Binder replacements against an Arabis nemorensis Gnk2-homologous domain

The target is a Gnk2-homologous domain-containing protein from Arabis nemorensis, possibly just one domain of it: MIDYENTFSMQNPNNVSEDTKSFNKKAMDFLHKLVLKALIPDGIYVVDYAAGEERLGENKLYAMVQCAKITGKCKACLESAIKELSKCCGGKQGARVVLGISCNLRYELYPFLSK

The starting minibinder is: SLEELEEAIEKQIPELSLDQLKNIFLMFVVYLVKKIKDKKKLIEEVYKILDKIKDKEDVEELMEIVDKLSDYVPKRSIELAKRILEEIEEKIEQ

The predicted pose of the binder on its target:
Amino acid sequence: MIDYENTFSMQNPNNVSEDTKSFNKKAMDFLHKLVLKALIPDGIYVVDYAAGEERLGENKLYAMVQCAKITGKCKACLESAIKELSKCCGGKQGARVVLGISCNLRYELYPFLSK
Amino acid sequence: SLEELEEAIEKQIPELSLDQLKNIFLMFVVYLVKKIKDKKKLIEEVYKILDKIKDKEDVEELMEIVDKLSDYVPKRSIELAKRILEEIEEKIEQ
């Protein structure tokens, strides 16, 4: 069950310097790749999770996606979160979207993942 | 359900990575404060602490926020939130 009513979004207020349509497409494409990676079984049964980085011109995009497995439809949840991100936060250097206890995702142009 | 998520977390908590734990904690806070008037401000505060979390004092700051929620949410949820923070503290030390 995807919780669309208990959502949170937060954006980095800084805009990207490149064309926003090009940036958004590249960012969304990378997030979709991470969604597929997160669905690969790994022995963790609480969450589906994936994180990574990808070079986008002069910048490097860092991102993660996570979904509580109890959601039952994690691909759909994360795709919905990507749609919400494009509505709230297109053209920003970073954003985070949380869909209740169902799923969440984040991207930034700086490394935020733990070592 | 929340109860199902809580049970899953309790059973697997030491196997979760630091990043997974931080993201689970934030998700949990978003859900637990859903009916609180200034919830966005509280969620943003938690997010900022988690992003800069480096030591026991940062974890204790989050513990204090969780304690303030004890009047609004079930006791089990508070205890699990604190258990998640204890595991975060252990993984920071590694």

Nothing here is measured in a lab: every structure and every outcome comes from computational prediction.

1. The mutant is L2V. Binder L2, in helix 1, rests against target I101. With the replacement in place, the binder is predicted to bind about as well as before, so the starting design remains the baseline. V2 still reaches I101, which suggests that a shorter hydrophobic side chain is enough here.

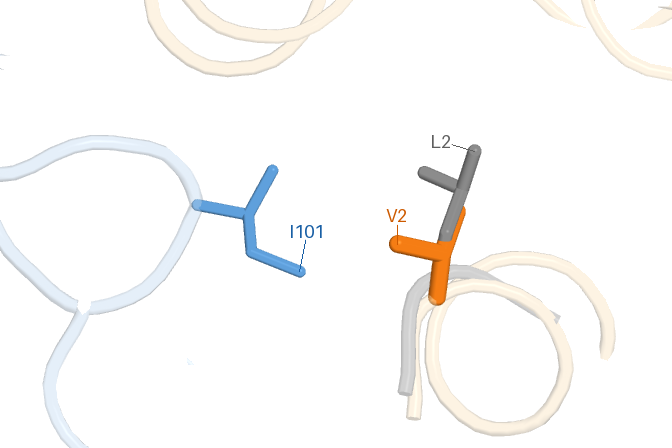
L2V beside target I101, with the old side chain in gray, the new one in orange and the target in blue. Dashes in these pictures mark polar contacts in a single prediction; a bond that most other predictions lack is treated as absent in the text.

2. Next come L5F, I24T and E61K. L5 lies against target I70 and I101, I24 in helix 2 touches target V47, and E61 in helix 4 has no lasting target contact. The mutant comes out better in the prediction and becomes the baseline. F5 covers target A68 and I101, T24 hydrogen bonds to target Q66, and K61 stays clear. Binder Q20 also engages Q66 and binder I9 meets target V46, while binder L2 and A8 lose their contacts. A ring on a hydrophobic patch and a hydroxyl beside an amide are both plausible gains, but neither is tested alone.

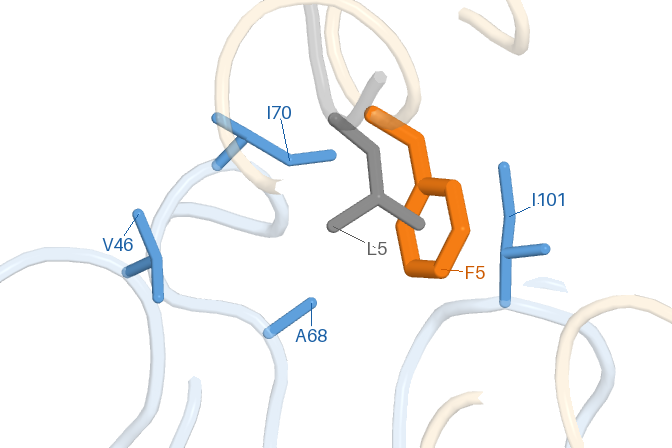
L5F with target V46, A68, I70 and I101.

3. This mutant combines L18M, D19L and K48E. In helix 2, L18 touches target S114, while D19 touches target L113 and hydrogen bonds to S114. K48, in helix 3, only grazes target M10. Predicted affinity is reduced, and the baseline stays. M18 moves to target K115, L19 keeps only L113, and E48 remains marginal. Leucine's side chain cannot hydrogen bond, so losing the polar hold on S114 is a likely cost.

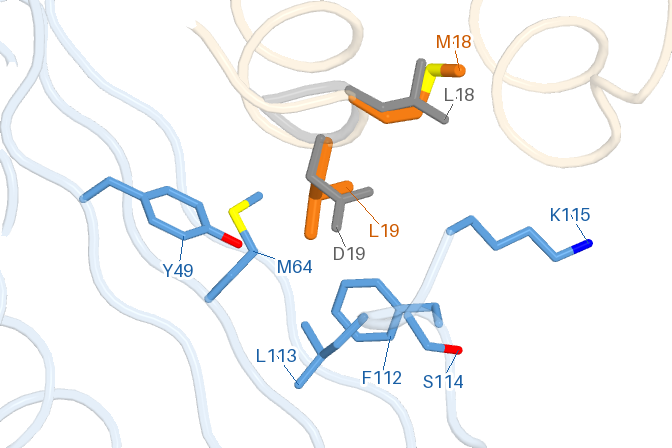
D19L and L18M with target Y49, M64, F112, L113, S114 and K115.

4. Y47A is made alone. Y47, in helix 3, lies across target M10, R96 and R106 and hydrogen bonds to R106. With alanine installed, the design is expected to be a superior binder, and it becomes the baseline. A47 hardly reaches M10 and R96, but binder K48 now meets M10, and binder K40 touches target F8 and bonds to the backbone of target S9. A few contacts go elsewhere, including binder N23's bond to R96. The tyrosine may have been propping helix 3 away from the target's strands, despite its own contacts.

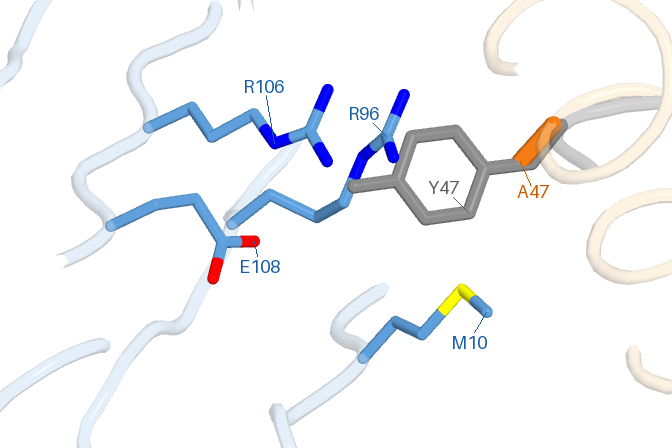
Y47A with target M10, R96, R106 and E108.

5. E44K reverses a charge in helix 3, where E44 leans on target F8. Modelled binding remains comparable, and the baseline is kept. K44 also leans on F8, though binder K40 loses its hold on target F8 and S9. The contact probably uses the side chain's carbon stem, which both residues offer.

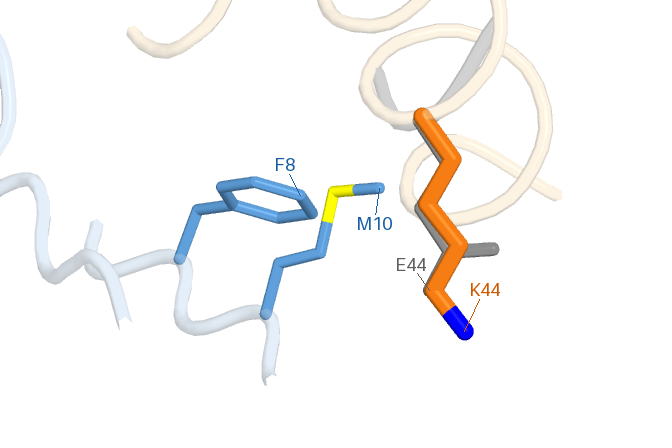
E44K with target F8 and M10.

6. The replacements are E15S, L26F and E44Q. E15 brushes target I44, L26 in helix 2 sits on target V98, and E44 touches target F8. The model suggests that this mutant binds worse, so it is dropped. F26 spreads over target M10, R96 and V98, Q44 leaves F8 and only skims M10, and S15 stays peripheral. Binder Q20 and N23 lose packing against target Q66, and binder M27 loses target S102. The larger ring may lever helix 2 out of place, though Q44 could contribute.

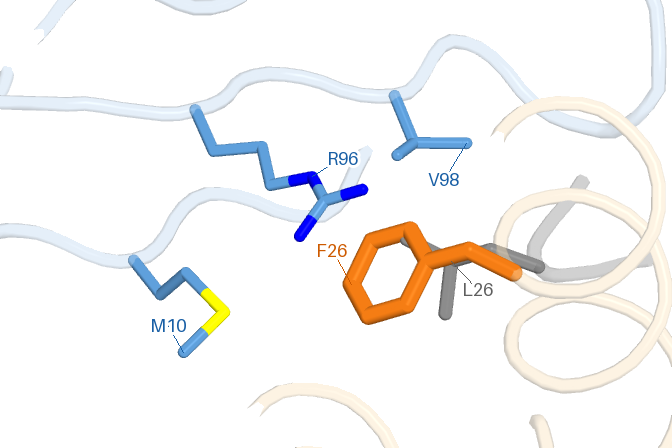
L26F with target M10, R96 and V98.

7. Here F5M, V30A and D51Q go in together. F5 covers target A68 and I101, V30 in helix 2 sits against target F8 and V98, and D51 in helix 3 forms salt bridges with target R96 and R106. Against the baseline, the prediction is far worse, and nothing is kept. M5 trades A68 for target I70, A30 scarcely reaches the target, and Q51 has just a hydrogen bond to R106. Binder L26 and M27 also come off V98. Lost hydrophobic filling and lost charge pairing could each explain the drop.

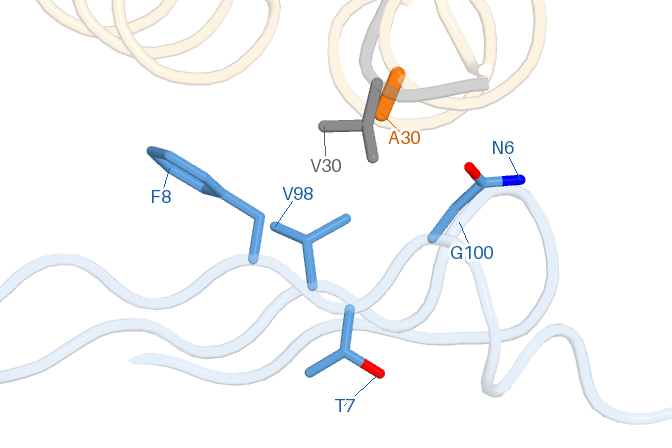
V30A with target N6, T7, F8, V98 and G100.

8. This mutant carries Q12N, D19N and K34R. Q12, in helix 1, lies along target I44, Y45 and V46, bonding to the backbone of the last two. D19 holds target L113 and S114, and K34, in a loop, touches target N6. Computed affinity is improved, and all three enter the baseline. N12 touches only V46, N19 keeps its packing and the bond to S114's backbone but not the side-chain bond, and R34 still meets N6. Binder Q20 gains target V47, and binder E44 gains target M10. With hydrogen bonds being lost, the contacts do not readily explain the gain.

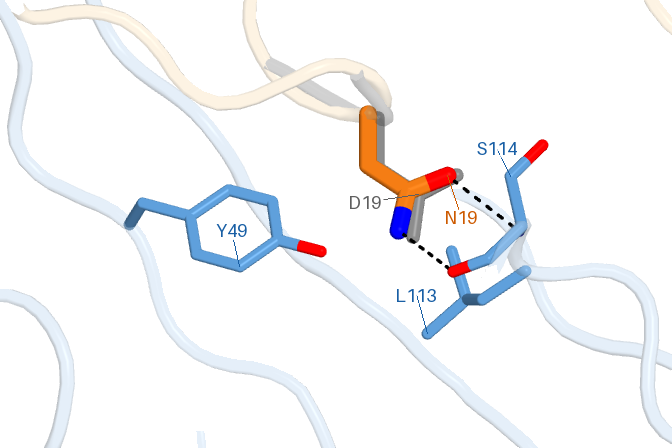
D19N with target Y49, L113 and S114.

9. Now F5L and A47Y restore starting residues, alongside Q20E. F5 covers target A68 and I101, and A47 is barely within reach of target M10 and R96. Q20, in helix 2, touches target V47, Y49 and Q66, with a backbone hydrogen bond to Q66. The result is predicted to be a much inferior binder, so the baseline holds. L5 swaps A68 for target I70, and E20 keeps the same contacts. Y47 regains target R106, but binder K48 loses M10 and binder D51 loses its salt bridge to R96. That fits tyrosine getting in its neighbours' way, although the other replacements may share the cost.

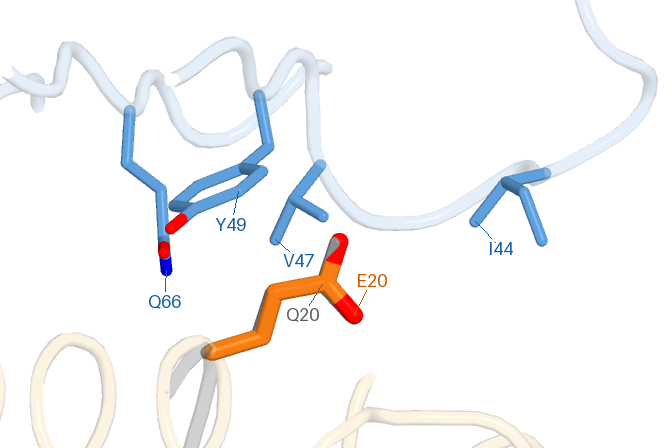
Q20E with target I44, V47, Y49 and Q66.

10. The next set is N19D, F28L and D55N. N19 holds target L113 and S114, F28 in helix 2 grazes target I101, and the loop residue D55 has no stable target contact. Predicted binding remains comparable, leaving the baseline in place. D19 recovers the side-chain bond to S114, L28 and N55 stay peripheral, and binder Q20 loses target V47. Either aspartate or asparagine seems to serve at 19, so D19N probably did not drive the gain in mutant 8.

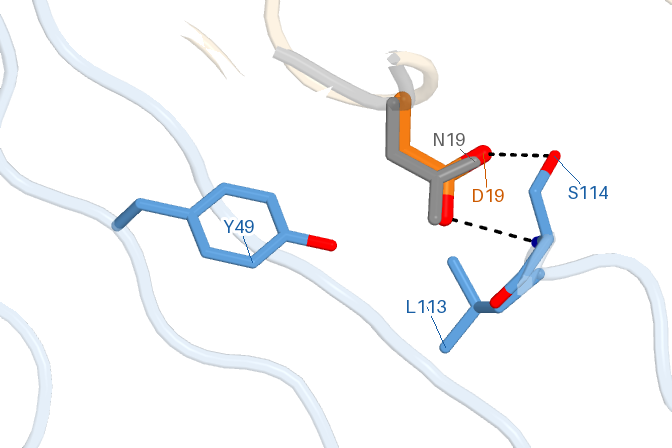
N19D with target Y49, L113 and S114.

11. E44K is tried on the present baseline, where E44 touches both target F8 and M10. The binder is expected to bind much the same, and E44 stays. K44 keeps F8 and lets go of M10. Neither the charge nor that extra contact appears to matter much.

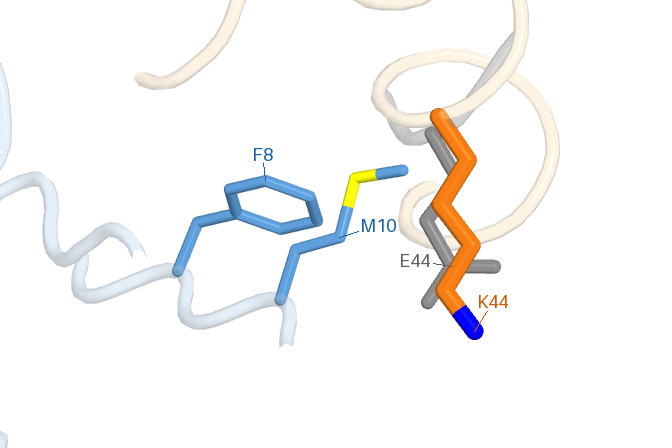
E44K with target F8 and M10.

12. L18E, F28K and E44R each place a charged side chain. L18 touches target S114, F28 skims target I101, and E44 lies on target F8 and M10. The mutant is computed to be far worse than the baseline and is discarded. The binder shifts on the target, E18 hardly touches S114, and K28 and R44 have no consistent contact. Since lysine is tolerated at 44, positive charge there is an unlikely explanation by itself. Charging two hydrophobic positions may disturb the way helix 2 sits.

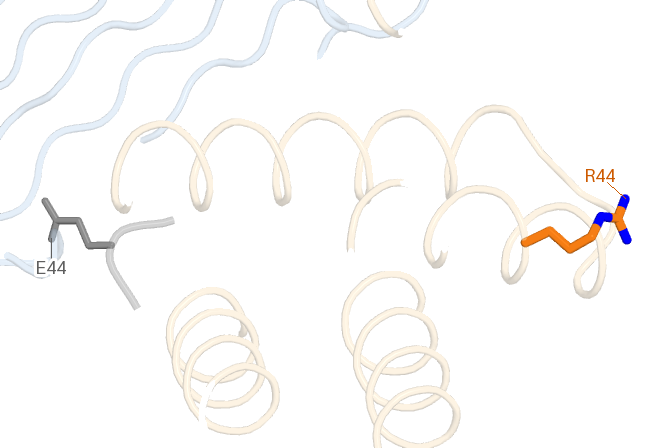
E44R, with the old binder laid onto the new pose and no target residue near enough to draw.

13. The replacements are L2N, N23K and D51V. L2 only brushes target I101. N23, in helix 2, nestles among target M64, Q66 and N104 and hydrogen bonds to Q66, while D51 pairs with target R96 and R106. Predicted affinity is sharply reduced, and the baseline stands. The model finds no reliable placement for this binder, so new contacts cannot be read. Lysine may fit poorly in the asparagine's site, and valine cannot pair with arginines, but both are inferences from the baseline structure.

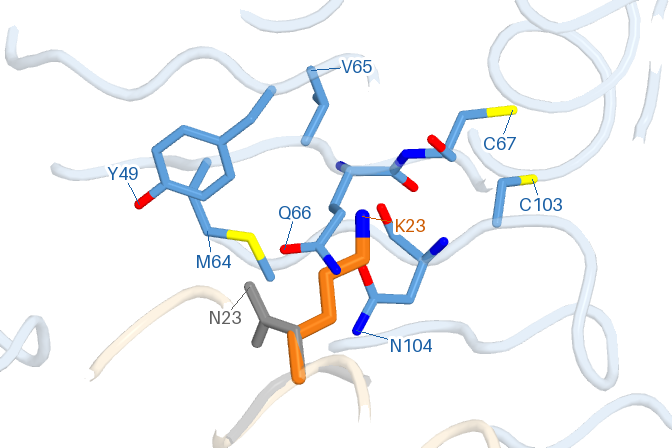
N23K, with the mutant laid onto the earlier design's pose, beside target Y49, M64, V65, Q66, C67, C103 and N104.

14. This mutant has E4A, N12Y and I43T. E4 grazes target I70, N12 touches target V46, and I43 in helix 3 rests on target F8. With these installed, the design is predicted to be an equivalent binder, and none is carried forward. A4 stays marginal, Y12 adds target Y45, and T43 keeps F8. These positions appear to allow some variety in size and polarity.

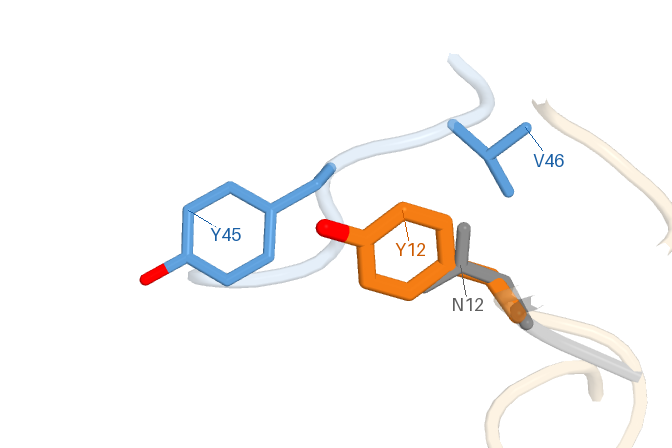
N12Y with target Y45 and V46.

15. F5Y adds a hydroxyl to the ring that covers target A68 and I101. Binding remains comparable in the model, so F5 stays. Y5 keeps both contacts and adds target I70, while binder N23 gains a hydrogen bond to target N104. The shared aromatic ring is probably what counts.

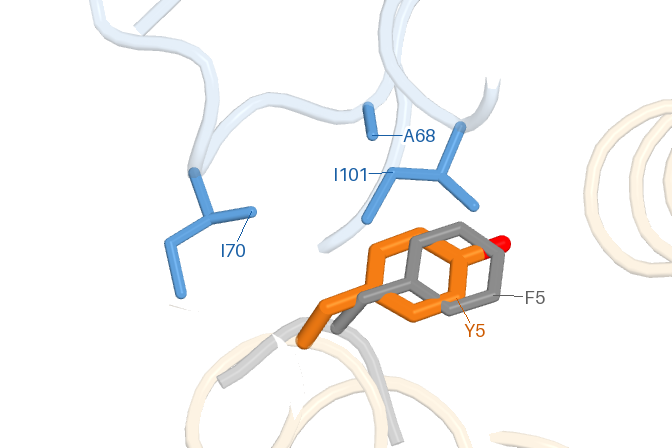
F5Y with target A68, I70 and I101.

16. Next are A8G, N12T and L18F. A8, in helix 1, skims target V46 and I70, N12 touches V46, and L18 touches target S114. The model has this mutant binding worse, and the baseline is retained. G8 skims only V46, while T12 and F18 keep their partners. Binder L16 loses V46, and binder L26 loses target V98. The replaced residues' own contacts explain little, though glycine and threonine are weak helix formers and may loosen helix 1.

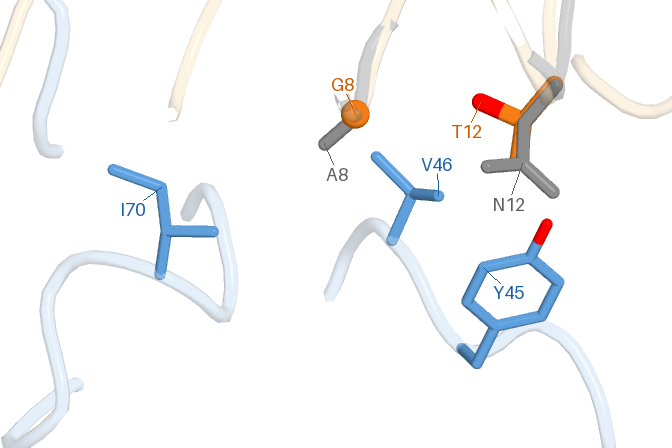
N12T and A8G with target Y45, V46 and I70.

17. This mutant combines F5V, K22G and V30Y. F5 covers target A68 and I101, K22 in helix 2 hydrogen bonds to target S114, and V30 sits against target F8 and V98. The prediction is far worse than for the baseline, which is kept. V5 trades A68 for target I70, and G22 has no lasting contact. Y30 leaves V98 for target N6, T7 and F8, bonding to T7's backbone. Binder L26 also loses V98, and binder L16 and Q20 lose target V47. Together with mutant 7, this hints that position 30 needs a medium-sized side chain, but both mutants also remove the ring at 5.

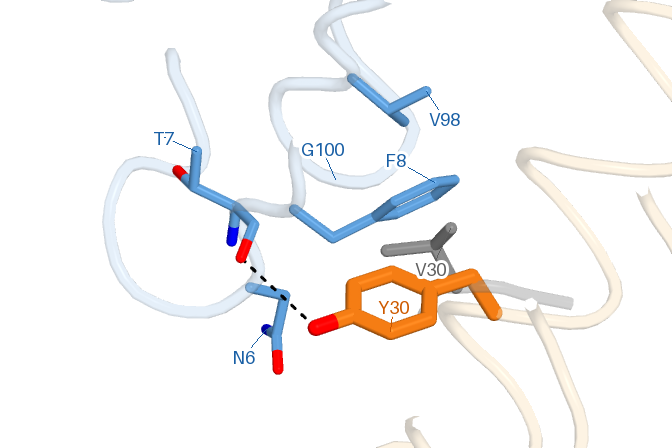
V30Y with target N6, T7, F8, V98 and G100.

The best design overall is mutant 8, carrying L5F, Q12N, D19N, I24T, K34R, Y47A and E61K. It has a confidently modelled interface and is predicted to bind far better than the start.

Its sequence is: SLEEFEEAIEKNIPELSLNQLKNTFLMFVVYLVRKIKDKKKLIEEVAKILDKIKDKEDVEKLMEIVDKLSDYVPKRSIELAKRILEEIEEKIEQ

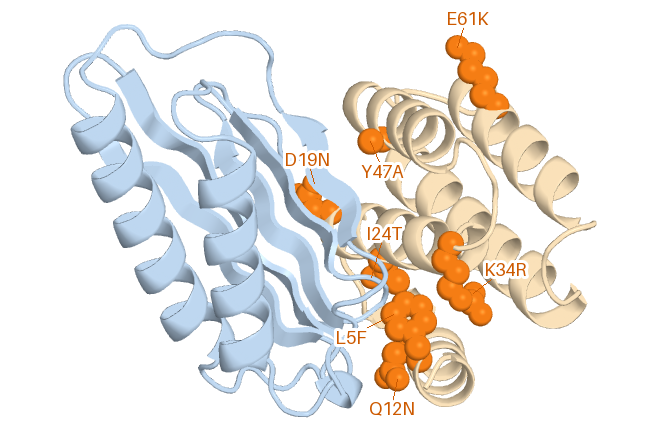
The final complex, with the target in pale blue, the binder in pale orange and side chains that differ from the start as orange spheres.

The predictions favor a binder that lays helix 2 closely along the target's strands, with helices 1 and 3 in support. Its hydrophobic contacts come from phenylalanine or tyrosine at binder position 5, over target A68 and I101, and from medium-sized L26, M27 and V30 around target V98. Polar Q20, N23 and T24 surround target Q66, asparagine or aspartate at 19 bonds to target S114, and acidic D51 pairs with target R96 and R106. Alanine rather than tyrosine at 47 is the only improvement shown by a lone replacement, while binder position 44 takes glutamate or lysine equally.

The predictions disfavor mutants that remove the ring at 5, neutralize D51, add bulk at 26 or 47, markedly resize V30, replace L18, or put leucine at 19, lysine at 23 or glycine within a helix. Apart from position 47, those warnings rest on combined replacements, so each is tentative.